# Nanobody variants against a Campylobacter excisionase-family DNA binding domain

A glutamine on a helix near the end of the target chain sat at the heart of the binding site, with a methionine, a histidine and a tryptophan on the surrounding surface. The target was an excisionase-family DNA binding domain from Campylobacter, and the binder was a nanobody. All structures and outcomes here came from a structural model and remain plausible predictions, untested by experiment.

Target sequence: MKIIKKLQKDGSFKEQTFYSVDEVAKMHSVTHTTVRLWISKGILKSIKLGKGYYMSKETILDFQKTDGLS

Starting nanobody: QVQLVESGGGLVQAGGSLRLSCAASGSISSSWNMGWYRQAPGKQREVVATSYSEYVDLYADSVKGRFTISRDNDKNTVDLQMNNLKPEDTADYYCRAQKFLPDGIKESYWGQGTQVTVSS

Backbone model:
Amino acid sequence: MKIIKKLQKDGSFKEQTFYSVDEVAKMHSVTHTTVRLWISKGILKSIKLGKGYYMSKETILDFQKTDGLS
Amino acid sequence: QVQLVESGGGLVQAGGSLRLSCAASGSISSSWNMGWYRQAPGKQREVVATSYSEYVDLYADSVKGRFTISRDNDKNTVDLQMNNLKPEDTADYYCRAQKFLPDGIKESYWGQGTQVTVSS
Repeated sequence: MKIIKKLQKDGSFKEQTFYSVDEVAKMHSVTHTTVRLWISKGILKSIKLGKGYYMSKETILDFQKTDGLS
Repeated sequence: QVQLVESGGGLVQAGGSLRLSCAASGSISSSWNMGWYRQAPGKQREVVATSYSEYVDLYADSVKGRFTISRDNDKNTVDLQMNNLKPEDTADYYCRAQKFLPDGIKESYWGQGTQVTVSS
């Protein structure tokens, strides 16, 4: 995982935690290929950091919250 | 089929502690994600904590450092230890079990809920 600290307007720092495709695959008991498919379909939002794709903690919690497509 | 039964809710004074327990029946394995959600009156249901396939536990920022999720796959239980409770923690608390399919569809089950009230 990666942690990014962003300076806020009030002078404090907000930590933002990011997880790799492999880590998200472990979390959900699916393959690396499956997670990449979720990203390509727009089901799971990601950002590119260097050569890899990463998902924020907020993205992962929101993904768990939804009940899938109706 | 999976059934989830929550217990451990009640009335507690601010600063106090409660331990919620969720017992799962049916076909659940370590590959399922289990978690706790809550819903306060007039608000949307929110994630409190999730145990992701016994890999990592994630917490909402509002409860981090105060709540601890723990999972026992032998007993098919997931517990939520709630410390330093605040009035804003007052809500119905729900257990959830989820399994993710490769196409992004989820198989998901909810418990009936247990009420937690934190008095000031």

Residues are numbered sequentially along each chain, not by an antibody scheme. Each round made its changes to the current lead, meaning the best nanobody up to that point.

Round 1. Asparagine in place of Ser31 in CDR1, with tryptophan in place of Tyr55 in CDR2, was predicted to diminish binding. Position 31 still only grazed the target's Ser29, and the tryptophan lay against target Glu23, Lys26 and Met27 as the tyrosine had. The larger ring found no new partner, but the contacts did not explain the decline. Neither change was kept.

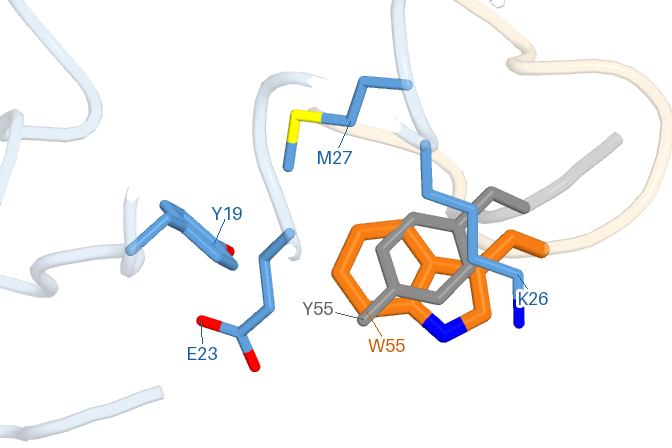
Tryptophan in place of Tyr55, with the old side chain gray, the new one orange, and target Tyr19, Glu23, Lys26 and Met27 blue. Here and below, any dashes link polar atoms that lie close in one sampled model; the text goes by what most predictions agree on, which may be fewer bonds.

Round 2. Threonine in place of Arg96 and tyrosine in place of Pro102, both in CDR3, left the modelled interaction about as strong as before. Arg96 had formed a salt bridge with target Asp67 and hydrogen bonds to the backbone of target Gln64 and Lys65, whereas the short threonine made no lasting contact. Position 102 traded a backbone hydrogen bond to target Trp38 for packing against target Leu37. That packing may have offset the losses, but the pair was not adopted.

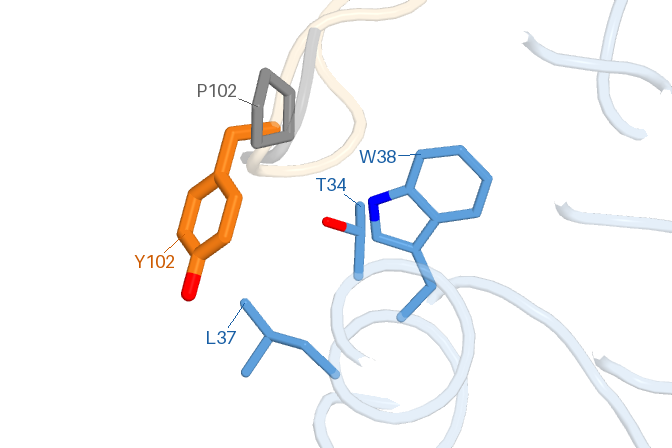
Tyrosine in place of Pro102, with target Thr34, Leu37 and Trp38.

Round 3. Methionine in place of Leu101 in CDR3 was predicted to be harmless but no help, and the leucine stayed. Both side chains only brushed the target's Trp38, so exchanging one hydrophobic group for another probably mattered little there.

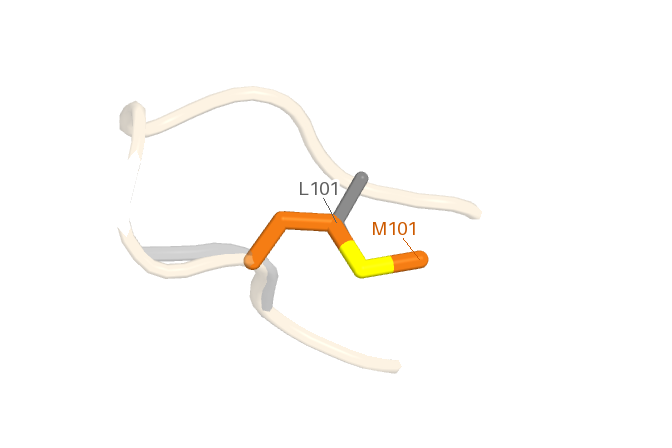
Methionine in place of Leu101, with no target residue near enough to draw.

Round 4. With tryptophan in place of Asn33 in CDR1 and leucine in place of Ser53 in CDR2, the nanobody was less likely to bind, by the model, and the variant was dropped. Asn33 had sat lightly against target Met27, His28 and Gln64, while Ser53 had hydrogen-bonded to target Ser29. The variant could not be placed reliably on the target. Crowding by the tryptophan or loss of the serine hydroxyl could have been responsible.

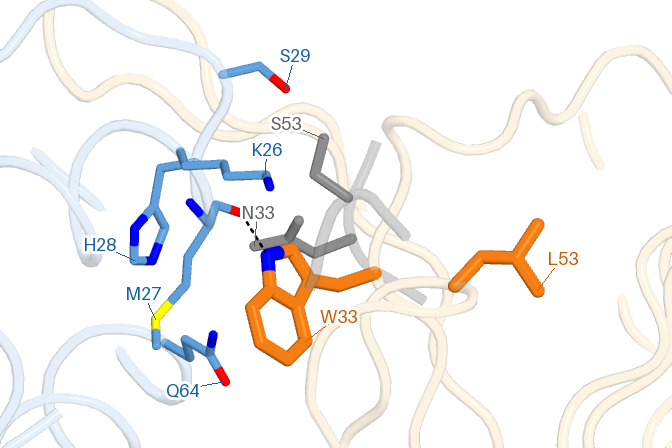
Tryptophan in place of Asn33 and leucine in place of Ser53, with target Met27, His28, Ser29 and Gln64.

Round 5. The modelled interaction got weaker with histidine in place of Tyr55 in CDR2 and glutamate in place of Gly104 in CDR3, so both were set aside. The smaller, more polar histidine lost the tyrosine's packing against target Glu23, Lys26 and Met27. Glu104 only skimmed target Trp38, and the binder's Pro102 lost its backbone hydrogen bond to that residue. New contacts from binder Tyr37 and Ser53 apparently did not compensate.

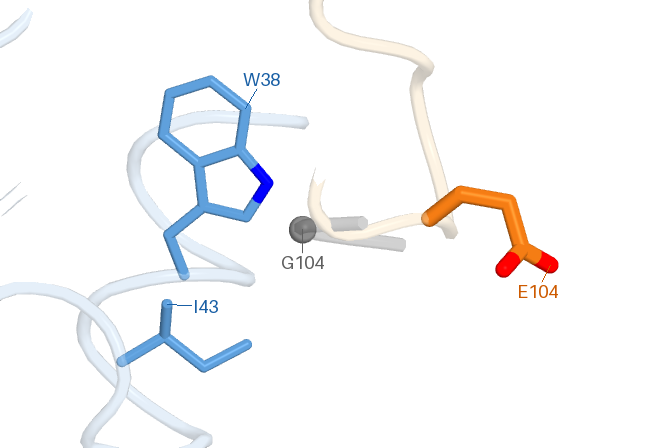
Glutamate in place of Gly104, with target Trp38 and Ile43.

Round 6. Leucine in place of Phe100 in CDR3 made no real difference to predicted binding, and the phenylalanine was retained. Its ring had rested against target His28, Trp38, Phe63 and Gln64. Leucine reached only His28 and Trp38, while the binder's Thr50 picked up packing against target Gln64. This suggested that a hydrophobic side chain could serve here without being aromatic.

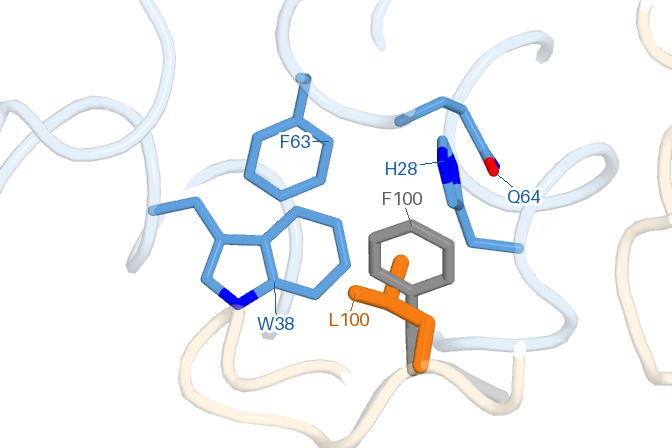
Leucine in place of Phe100, with target His28, Trp38, Phe63 and Gln64.

Round 7. Arginine in place of Tyr55 in CDR2 together with lysine in place of Phe100 in CDR3 was predicted to be very harmful, and the current lead stood. The original rings had covered the target surfaces around Met27 and Trp38, respectively, and no dependable binding arrangement emerged without them. Burying charged groups on those surfaces was probably costly, although the share of each change was unknown.

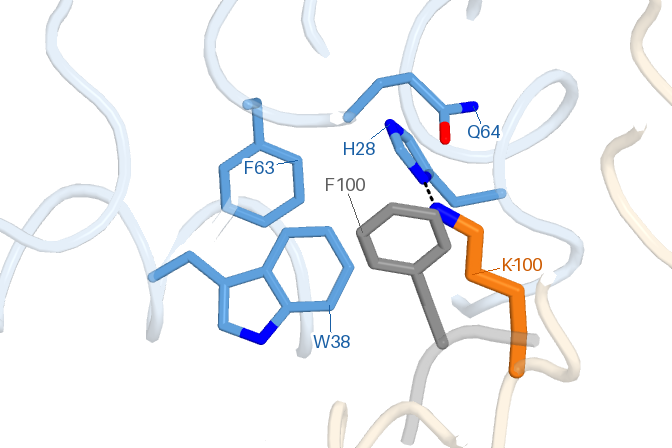
Lysine in place of Phe100, with target His28, Trp38, Phe63 and Gln64.

Round 8. Tyrosine in place of Leu58 in CDR2 and glutamate in place of Ser108 in CDR3 made the nanobody far less likely to bind, by the model. Leu58 had nestled among target Tyr19, Lys57 and Leu61, and Ser108 had lain just within reach of target Asp67. The modelled complex was too uncertain to read. The tyrosine may have been too bulky, or the aspartate may have repelled the glutamate. Both changes were discarded.

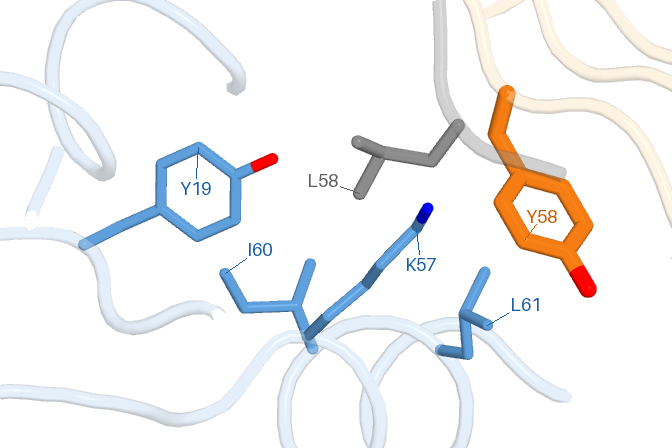
Tyrosine in place of Leu58, with target Tyr19, Lys57, Ile60 and Leu61.

Round 9. Phenylalanine in place of Tyr52 in CDR2 was predicted to boost binding, and this variant became the current lead. The ring stayed against target Met27, Ile60 and Gln64, though no longer against His28. Binder Asn33 gained a hydrogen bond to target Gln64, and binder Lys106 bonded to that residue's backbone. Only a hydroxyl had been removed, so it had probably fitted poorly at the ring's tip in this largely nonpolar spot.

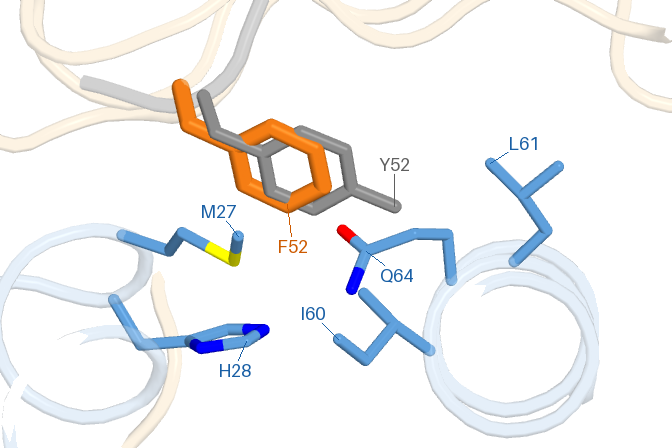
Phenylalanine in place of Tyr52, with target Met27, His28, Ile60, Leu61 and Gln64.

Round 10. Predicted binding held about level with aspartate in place of Phe52 and glutamate in place of Ser53, both in CDR2, and neither was carried forward. Asp52 kept only the contact with target Met27, and Glu53 lost the serine's hydrogen bond to target Ser29. Other contacts also lapsed, but binder Ser31 now bonded to target Ser29, and binder Thr50 to target Gln64. These substitutes may explain why so drastic a swap was tolerated.

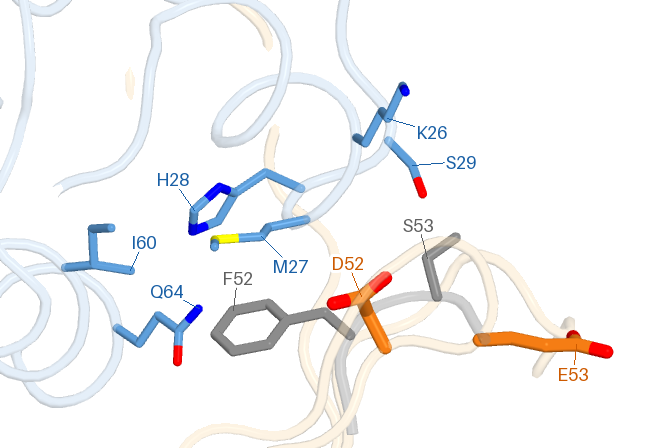
Aspartate in place of Phe52 and glutamate in place of Ser53, with target Met27, Ser29, Ile60 and Gln64.

Round 11. With serine in place of Glu54 in CDR2 and tyrosine in place of Glu107 in CDR3, the modelled interaction got stronger, and both changes entered the current lead. Neither position had a persistent contact with the target before or after, so the contacts did not explain the gain. Removing negative charge may have helped indirectly.

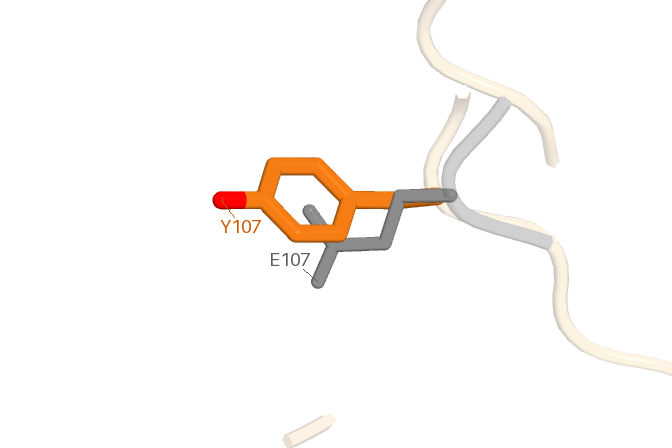
Tyrosine in place of Glu107, with no target residue near enough to draw.

Round 12. Isoleucine in place of Gln98 in CDR3 was predicted to be harmful, leaving the current lead as it was. The glutamine had hydrogen-bonded to the backbone of target Gln64, whereas the nonpolar isoleucine could only lean against that residue. The binder's Tyr37 also lost its bond to the same backbone. These polar losses seemed to outweigh new contacts from binder Phe52 and Lys106.

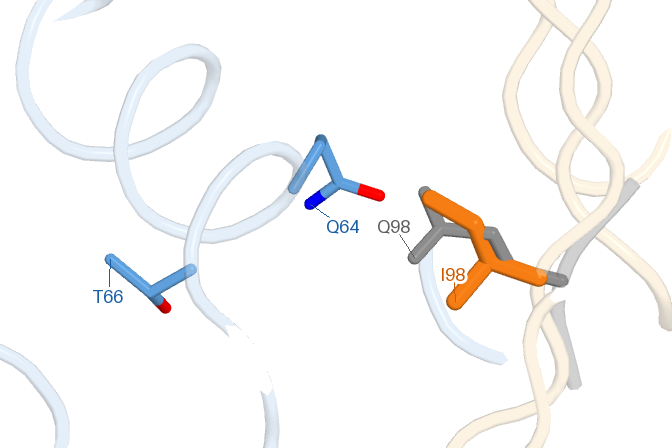
Isoleucine in place of Gln98, with target Gln64 and Thr66.

Round 13. Threonine in place of Asn33 in CDR1, combined with tyrosine in place of Arg96 in CDR3, was predicted to diminish binding sharply and was not kept. Position 33 retained its light contacts. Tyr96 packed against target Gln64 but gave up the arginine's salt bridge to target Asp67 and its bonds to the backbone of target Gln64 and Thr66. Binder Tyr37 and Val47 lost contacts too, although CDR2 gained hydrogen bonds. Since round 2 had tolerated losing the arginine, the tyrosine's bulk or the change at position 33 may have contributed.

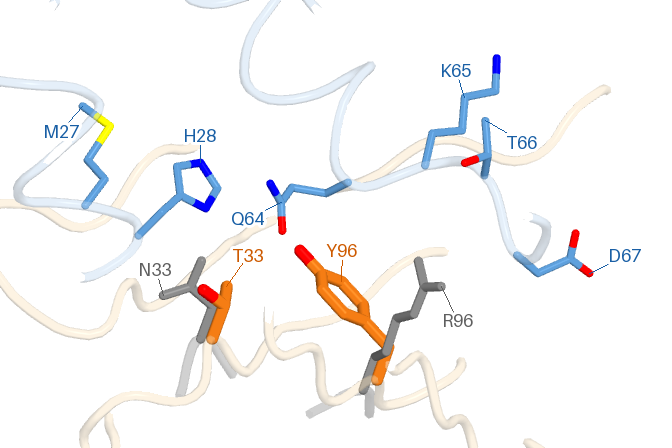
Tyrosine in place of Arg96 and threonine in place of Asn33, with target Met27, His28, Gln64, Thr66 and Asp67.

Round 14. Isoleucine in place of Gln98 and alanine in place of Lys106, both in CDR3, made the nanobody more likely to bind, by the model, and the pair joined the current lead. Ile98 gave up the glutamine's hydrogen bond and only grazed target Gln64 and Thr66. Lys106 had bonded to the backbone of those residues and lain against target Asp67, whereas Ala106 formed a backbone-to-backbone hydrogen bond with target Leu69. Binder Tyr37, Arg45 and Phe100 also gained contacts. Because the isoleucine alone had hurt the same lead in round 12, the alanine made the difference in this pairing, perhaps by letting the two main chains approach.

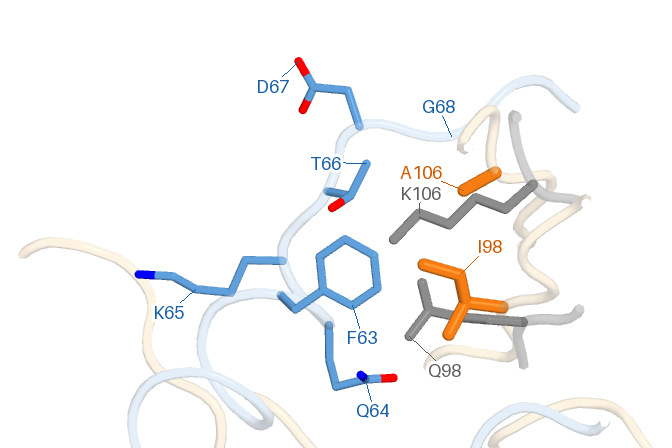
Alanine in place of Lys106 and isoleucine in place of Gln98, with target Phe63 through Gly68.

Round 15. Asparagine in place of Leu58 in CDR2 made the modelled interaction far weaker, so the leucine stayed. In the current lead it had packed against target Tyr19 and Met27, and the variant found no convincing position on the target. Asparagine is close to leucine in size but polar, which pointed to a need for hydrophobic contact here.

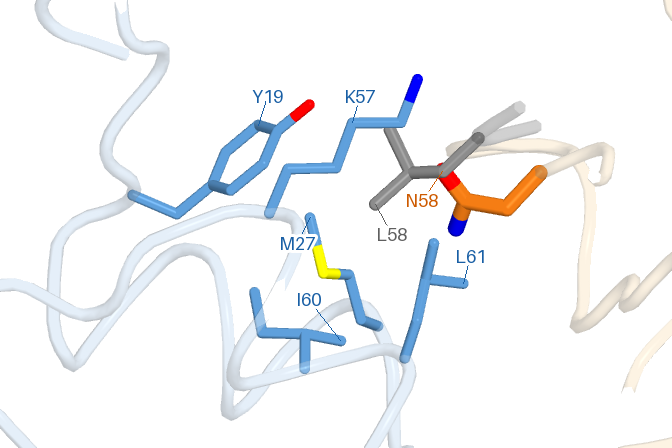
Asparagine in place of Leu58, with target Tyr19, Met27, Lys57, Ile60 and Leu61.

Round 16. Lysine in place of Arg96 and glycine in place of Asp103, both in CDR3, were together predicted to be roughly neutral and were not adopted. Like the arginine, the lysine donated hydrogen bonds to the target backbone around Gln64, and it also formed a salt bridge with target Asp67. Position 103 lost its backbone hydrogen bond to target Lys41. Gains and losses elsewhere appeared to cancel, with one long basic side chain standing in for another.

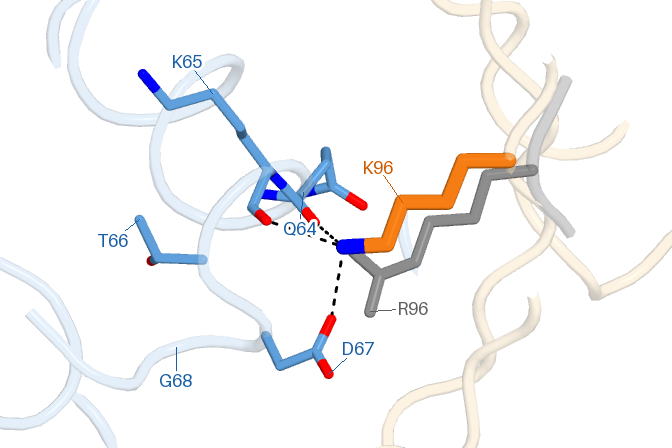
Lysine in place of Arg96, with target Gln64 through Gly68.

Round 17. With arginine in place of Thr50 in CDR2 and alanine in place of Pro102 in CDR3, the modelled interaction got much weaker, and neither change was kept. Thr50 had hardly met the target, while the arginine packed against target Leu61 and bonded to the backbone of target Ile60 and Leu61. However, binder Asn33 and Tyr37 lost their hold on target Gln64, and position 102 lost its backbone bond to target Trp38. The arginine may have displaced its neighbours, or removing the proline may have loosened CDR3.

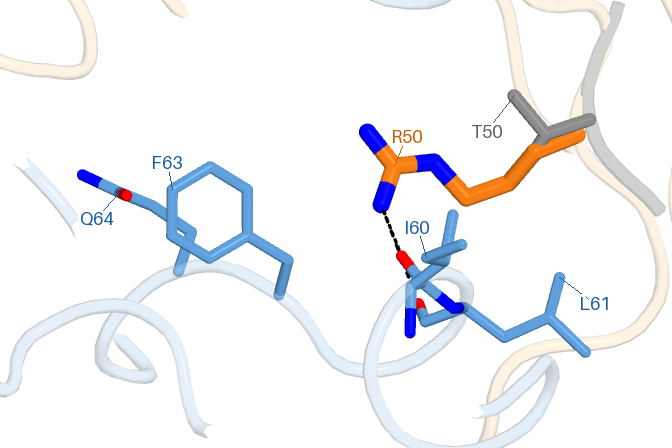
Arginine in place of Thr50, with target Ile60, Leu61, Phe63 and Gln64.

The best design overall was the variant from round 14, which differed from the start by carrying Phe52, Ser54, Ile98, Ala106 and Tyr107. By the model, it was far more likely to bind than the starting nanobody, and its interface was predicted with confidence.

Final nanobody: QVQLVESGGGLVQAGGSLRLSCAASGSISSSWNMGWYRQAPGKQREVVATSFSSYVDLYADSVKGRFTISRDNDKNTVDLQMNNLKPEDTADYYCRAIKFLPDGIAYSYWGQGTQVTVSS

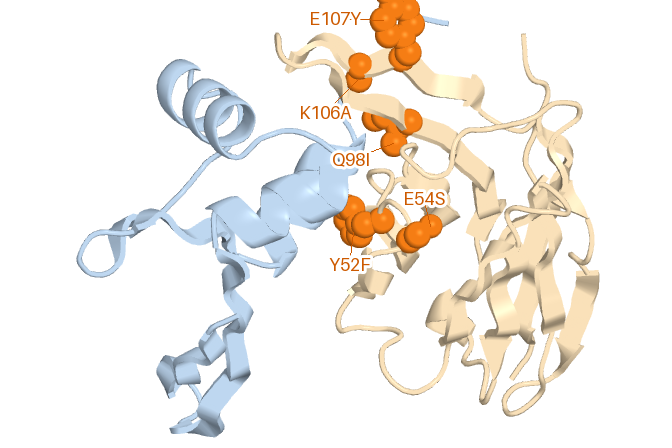
The whole final complex, with the target pale blue, the binder pale orange and the side chains that differ from the start as orange spheres.

The predictions favored a binder that covered the target's Tyr19, Met27, Ile60 and Leu61 with hydrophobic CDR2 side chains. Leucine at binder position 58 was the clearest requirement. Phenylalanine was preferred to tyrosine at 52, although aspartate was tolerated in one pairing. Every variant that replaced binder Tyr55 fared worse, though always alongside a second change. Against target His28 and Trp38, either phenylalanine or leucine served at binder position 100.

Around target Gln64, the predictions favored hydrogen-bonding partners, supplied by binder Asn33, Tyr37 and Arg96, with lysine a workable alternative at 96. They also favored a small residue at binder position 106 alongside Ile98, with the CDR3 backbone pairing with target Leu69, and serine and tyrosine together over the glutamates at binder positions 54 and 107. The main thing to avoid in the binder was a polar residue at 58. On the less certain evidence of paired changes, the predictions also went against positive charges at 55 and 100, bulky side chains at 33 or 50, and tyrosine at 96.